Mutations in a nanobody designed against regulatory protein RecX

The nanobody covered a mostly helical surface of regulatory protein RecX, where acidic side chains bordered a small hydrophobic patch and a neighbouring helix contributed lysine and arginine. All structures and binding effects described here were computed rather than measured, and may not hold in an experiment.

Target sequence: MEDHQLSKSLQSIGKSCFVKNFELFSDAAISDLDAMQFLMDDQGYEQTGARTRVREGRRIIESGRAKDALKIIADARLEDSTLADKAYRLSL

Starting nanobody: QVQLQESGGGLVQAGGSLRLSCAASGNTSSIGLMGWYRQAPGKEREFVAGILGDGTLYADSVKGRFTISRDNAKNTVYLQMNSLKPEDTAVYYCAARLEGSVGYYWGQGTQVTVSS

In silico complex, binder last:
Amino acid sequence: MEDHQLSKSLQSIGKSCFVKNFELFSDAAISDLDAMQFLMDDQGYEQTGARTRVREGRRIIESGRAKDALKIIADARLEDSTLADKAYRLSL
Amino acid sequence: QVQLQESGGGLVQAGGSLRLSCAASGNTSSIGLMGWYRQAPGKEREFVAGILGDGTLYADSVKGRFTISRDNAKNTVYLQMNSLKPEDTAVYYCAARLEGSVGYYWGQGTQVTVSS
């Protein structure tokens, strides 16, 4: 995955969504459909938006670019301090 | 480190109910995802139900029949299994993943057998 593809995927999923749901995206035993349903039920996403976020979040991880994405998010210093701290821990 | 202790498995007739418990001890304050996986003979381990943050998620095959819950005071997660089917027969594993970690902590598993 090239750097411009990584940036595009992060825009599609959103920095907060990637960090908040990292455990969900990185667990291959959780199906895409179940992960989508969680995003819809727990976080209020529409079906199309949830599908895109699961696909893009998993693509970043499966391409081996998760650490690079997390460093970008940590450097952005999200306003939610809990998510900012999580991004930093995951980027280490 | 986190240690997980499962209990509540057994033999039950189809249509019956069981309640599994998983008590967590050790460094439990950073648990991110905690839940249940199962493995039937000759099959891959599959996700059943989990708690992530304040949200719950379920595999489609158990939705409406199983309920996951947590008692934070006891660091214990429960799986209430209703309307059990022979297809639910498996070893059920409790699992916990620390926030900021790639690895899972696993319980030893508890056998659930549903007879027709």

Residues were numbered sequentially along each chain, without an antibody numbering scheme. In the starting model, binder F47, L52 and L57 shared the hydrophobic patch of target A29, I30 and F38. Binder Y37 and Y104 hydrogen-bonded to target D27, and binder E99 formed salt bridges with target K86 and R89.

The first mutant carried L to A at position 33, in CDR1, where the leucine had only grazed target E23, D27 and I30. Predicted affinity was far lower than for the starting design. The complex could not be modelled reliably. Such light contacts hardly explained the loss, although the leucine may have supported neighbouring binder side chains.

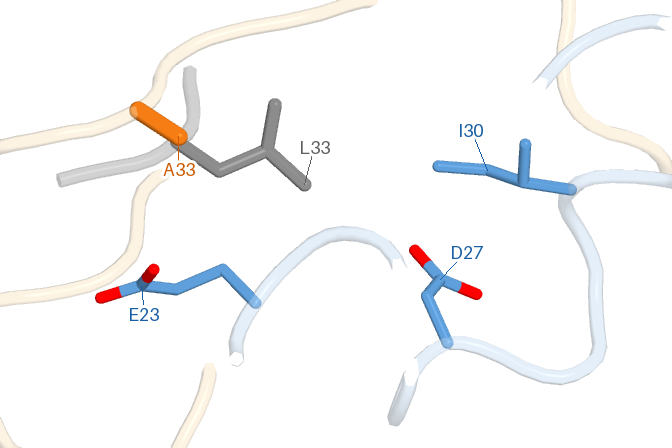
L to A at position 33, overlaid on the earlier pose, with the old side chain gray, the new one orange and target E23, D27 and I30 blue. Dashes in these pictures mark polar contacts in a single prediction; the description keeps to bonds found in a majority of the models.

Another mutant combined L to S at position 52, Y to P at position 58 and Y to H at position 104. In CDR2, L52 had rested against target E23 and F38 and Y58 had brushed target D34, while Y104 in CDR3 had hydrogen-bonded to target D27. The result was a large predicted loss, with no dependable binding orientation. Reduced hydrophobic contact, backbone strain from proline or a missing hydrogen bond could each have contributed.

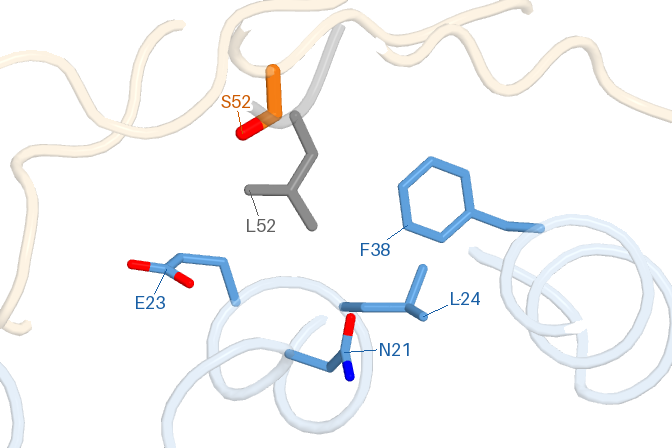
L to S at position 52, overlaid on the earlier pose beside target N21, E23, L24 and F38.

G to Y at position 55 replaced a CDR2 glycine lying just within reach of target F38 and D42. Predicted affinity fell sharply, and the nanobody's placement became uncertain. The site may have lacked room for a ring, or the loop may have needed the backbone angles that glycine allows.

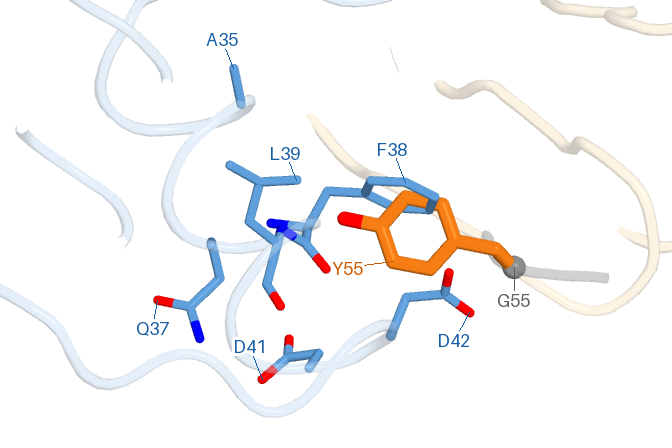
G to Y at position 55, superimposed on the earlier pose near target Q37, F38, D41 and D42.

In CDR3, G to M at position 100 altered a glycine that had made only glancing contact with target E23 and L90. This produced a large predicted gain, and the mutant became the best design so far. The methionine lay against target D85, K86 and R89, while binder E99 lost its salt bridge to R89. Lysine and arginine have long hydrocarbon stems, and covering them with a flexible nonpolar side chain probably outweighed the lost ion pair.

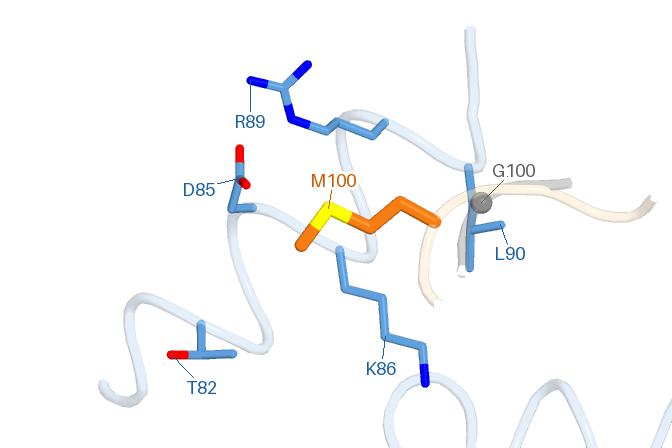
G to M at position 100, with target T82, D85, K86, R89 and L90.

On that background, R to L at position 97 replaced a CDR3 arginine that had leaned on target E23 and hydrogen-bonded to target S26. Predicted affinity was much lower. Leucine kept the E23 contact but not the hydrogen bond, and binder M100 drew away from target K86 and R89. A restored salt bridge from binder E99 to target R89 and added contact between binder Y104 and target D27 apparently did not compensate. This acidic region likely suited a positive hydrogen-bond donor.

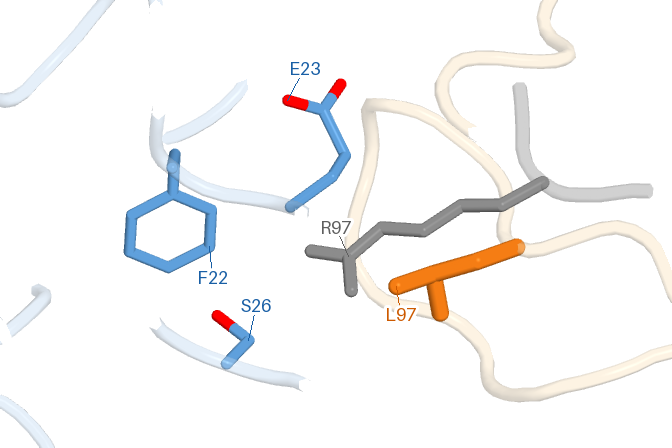
R to L at position 97, with target F22, E23 and S26.

L to T at position 33, L to S at position 57 and Y to R at position 104 were introduced together. Binder L33 had contacted target E23, L57 in CDR2 had covered target I30 and F38, and Y104 had hydrogen-bonded to target D27. A large predicted loss followed, and no trustworthy complex emerged. Exchanging two leucines for small polar residues was a plausible cause, but the three effects could not be separated.

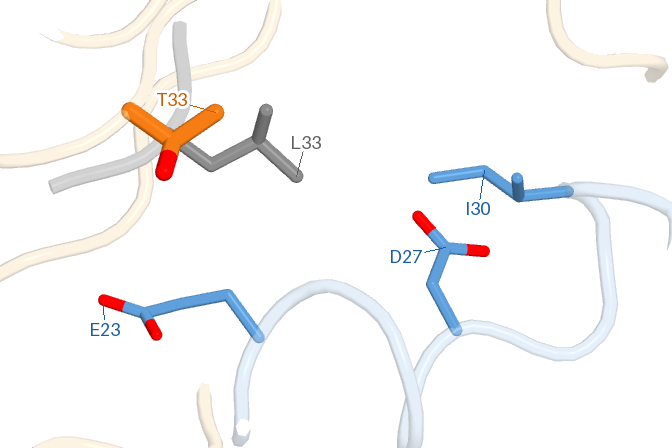
L to T at position 33, overlaid on the earlier pose with target E23, D27 and I30.

Y to W at position 104 exchanged the tyrosine that hydrogen-bonded to target D27 for a larger aromatic residue. Predicted affinity was lower than for the best design so far. Tryptophan sat against D27 without the hydrogen bond, suggesting that the carboxylate was better served by a polar partner than by more ring surface.

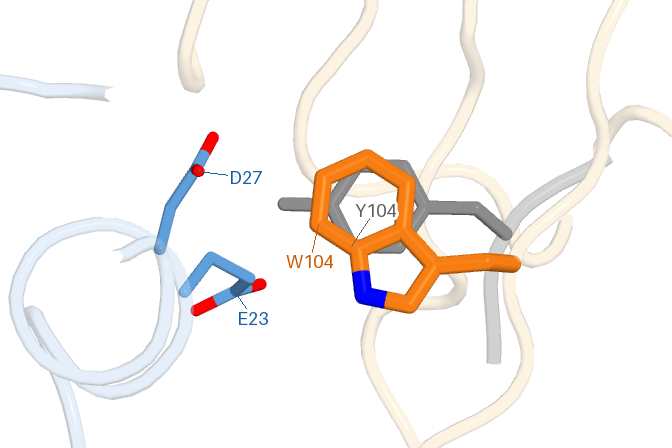
Y to W at position 104, with target E23 and D27.

G to S at position 55 added a small side chain where glycine had skimmed target F38 and D42. The predicted loss was large. Yet serine contacted both residues and hydrogen-bonded to D42, and binder D60 gained a backbone hydrogen bond with target D34. These contacts did not explain the result. Since even serine was costly, glycine's backbone freedom may have mattered more than space alone.

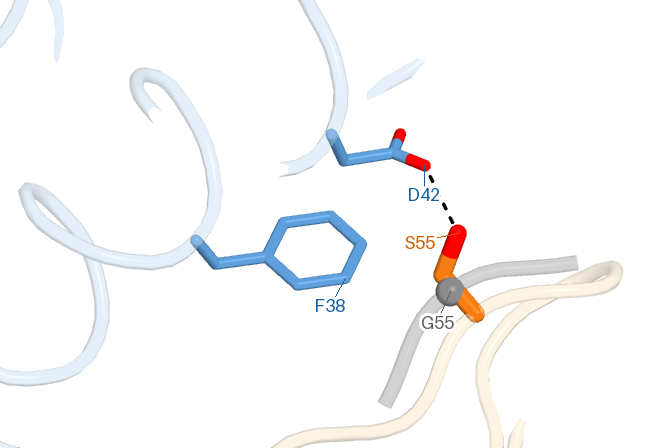
G to S at position 55, with target F38 and D42.

L to F at position 57 placed an aromatic ring where leucine had covered target I30 and F38. Predicted affinity dropped steeply, and the model gave no reliable arrangement of the two proteins. The larger, flatter side chain probably fitted the patch poorly despite being hydrophobic.

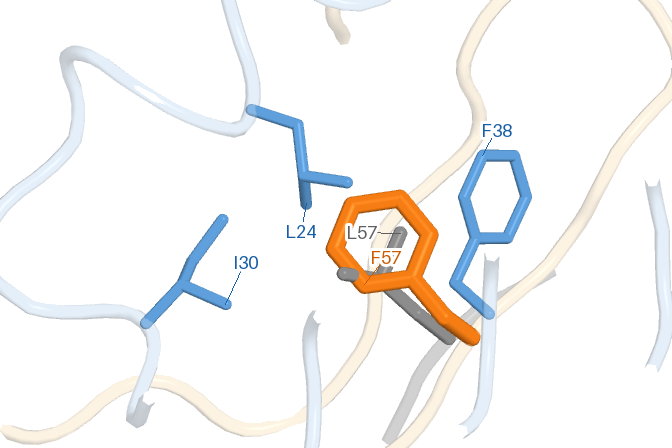
L to F at position 57, with target L24, I30 and F38.

Y to R at position 104 was then made alone, again replacing the tyrosine bonded to target D27. It gave a predicted gain and joined M100 in the best design so far. Binder R104 and R97 both formed salt bridges with D27. R97 also settled against target S26 and D27 while losing its hydrogen bond to S26, and binder L52 lost contact with target E23. Charge pairing likely explained the gain, which suggested that the earlier triple mutant had suffered from its changes at positions 33 or 57.

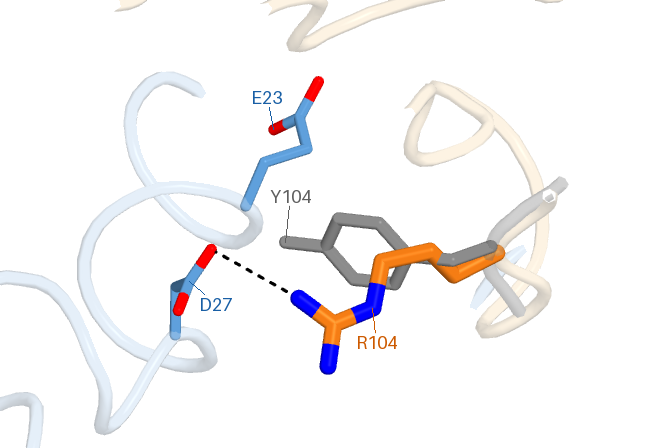
Y to R at position 104, with target E23 and D27.

L to S at position 52, now on its own, changed the leucine that rested on target F38. Predicted affinity was far lower, and the binding mode was unresolved. A short polar side chain presumably could not replace leucine against the phenyl ring.

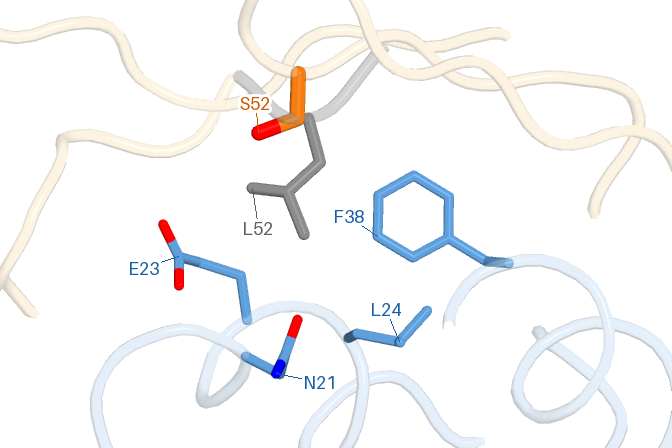
L to S at position 52, superimposed on the earlier pose with target N21, E23, L24 and F38.

L to Q at position 52 put a longer polar residue at the same contact with target F38. This too brought a large predicted loss, without a convincing model of the complex. Because glutamine is close to leucine in size, its polarity seemed the likelier cause.

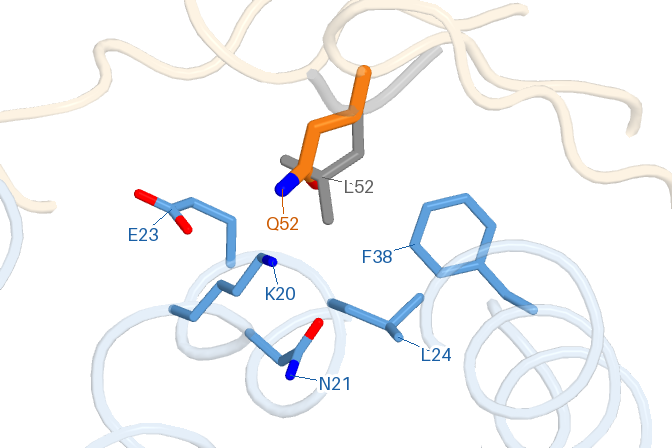
L to Q at position 52, with target K20, N21, E23, L24 and F38.

L to I at position 33 swapped the leucine lying against target E23 for its isomer. The mutant had much lower predicted affinity. Isoleucine still touched E23, but binder R97 lost its packing and salt bridge with target D27. Together with the alanine and threonine mutants, this suggested that leucine's particular shape helped organize nearby side chains, including R97.

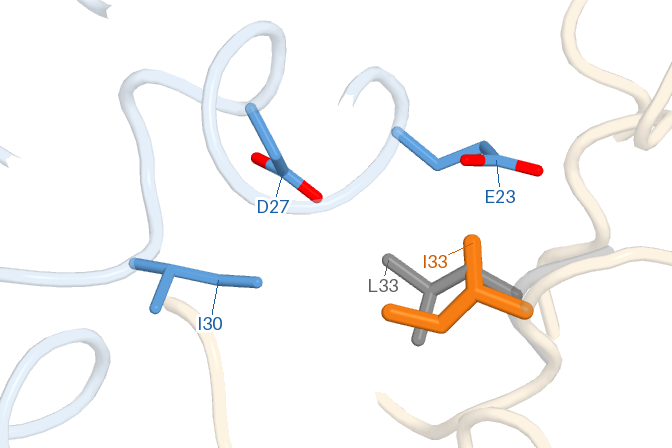
L to I at position 33, with target E23, D27 and I30.

A further mutant combined T to V at position 28, M to I at position 34 and L to I at position 57. The two CDR1 residues had made no persistent contact with RecX, whereas L57 had covered target I30 and F38. Predicted affinity was higher, and all three mutations were carried forward. Binder I57 kept both contacts and also reached target D34, binder L52 regained target E23, and binder V28 and I34 still lacked steady target contacts. Closer packing at position 57 or indirect effects on CDR1 could have been responsible, as none of these mutations was tested alone.

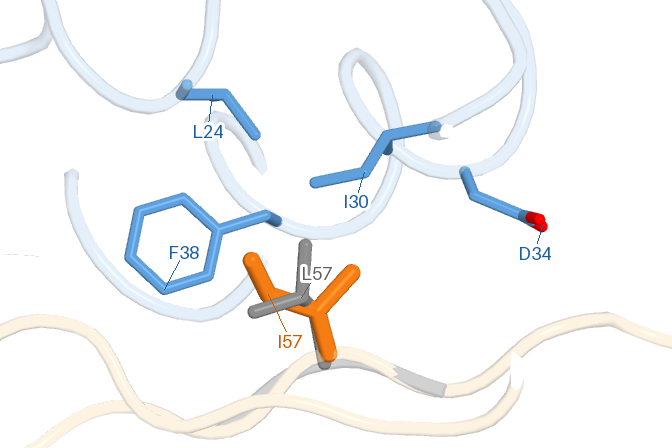
L to I at position 57, with target L24, I30, D34 and F38.

G to L at position 55 and A to S at position 59, both in CDR2, were combined with S to Y at position 101 in CDR3. The original contacts were faint: binder G55 with target F38 and D42, A59 with target D34, and S101 with target L90. The combination caused a large predicted loss and left the nanobody without a well-defined placement. This was consistent with the other replacements of G55, although the accompanying mutations may have contributed.

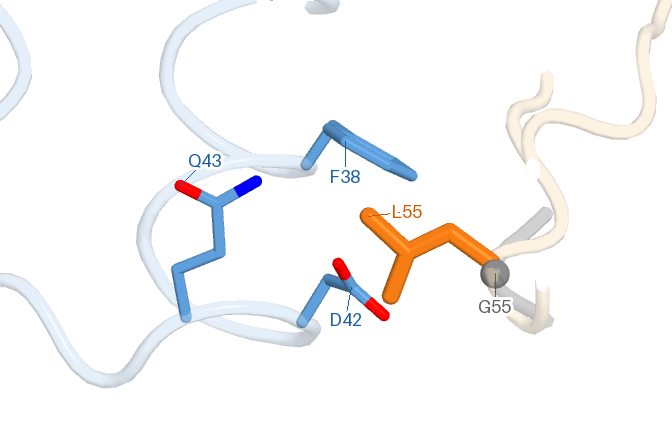
G to L at position 55, overlaid on the earlier pose near target F38, D42 and Q43.

L to A at position 52 shortened the side chain that spanned target E23 and F38. Predicted affinity was lower than for the best design so far. Alanine retained contact with F38 but no longer reached E23. The predicted loss was milder than with serine or glutamine, albeit on a different background, suggesting that nonpolar character mattered most and that leucine's length added to it.

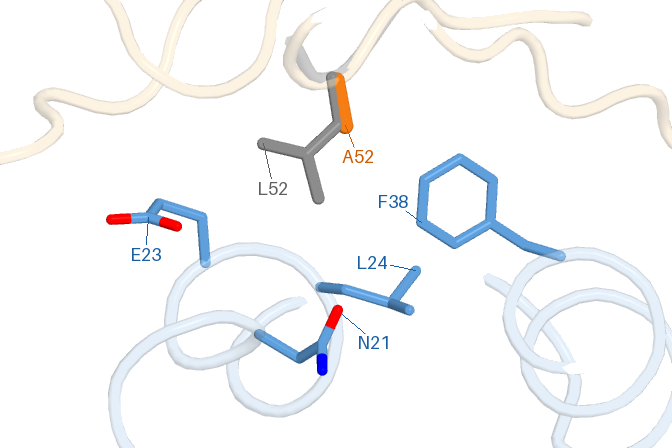
L to A at position 52, with target N21, E23, L24 and F38.

The best design overall carried T to V at position 28, M to I at position 34, L to I at position 57, G to M at position 100 and Y to R at position 104. Its predicted affinity was far higher than that of the starting nanobody, and its interface was modelled with confidence.

Final nanobody: QVQLQESGGGLVQAGGSLRLSCAASGNVSSIGLIGWYRQAPGKEREFVAGILGDGTIYADSVKGRFTISRDNAKNTVYLQMNSLKPEDTAVYYCAARLEMSVGRYWGQGTQVTVSS

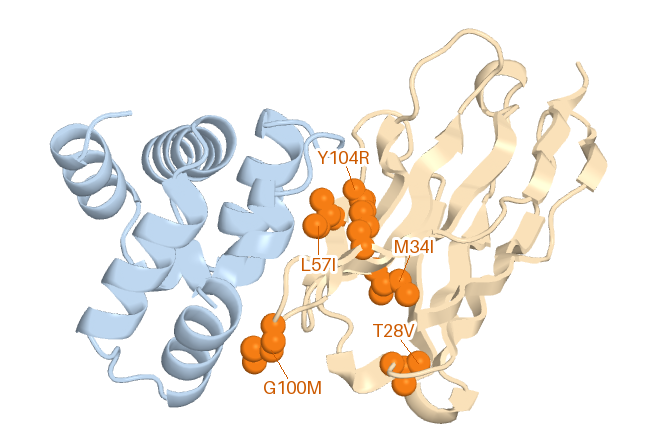
The whole final complex, with RecX pale blue, the nanobody pale orange and the side chains that differ from the start as orange spheres.

Overall, the predictions favored a binder that matched three parts of RecX. Around target E23, S26 and D27, they favored arginines at binder positions 97 and 104 and leucine at 33, alongside a hydrogen bond from framework Y37. Over target A29, I30 and F38, they favored leucine at 52 and a branched aliphatic residue such as isoleucine at 57, next to framework F47; neither framework residue was varied. Against target K86 and R89, they favored methionine at 100, beside binder E99. They disfavored polar or shortened side chains at 52, phenylalanine at 57, tryptophan at 104, removal of the arginine at 97, and even conservative replacements of binder L33 or G55.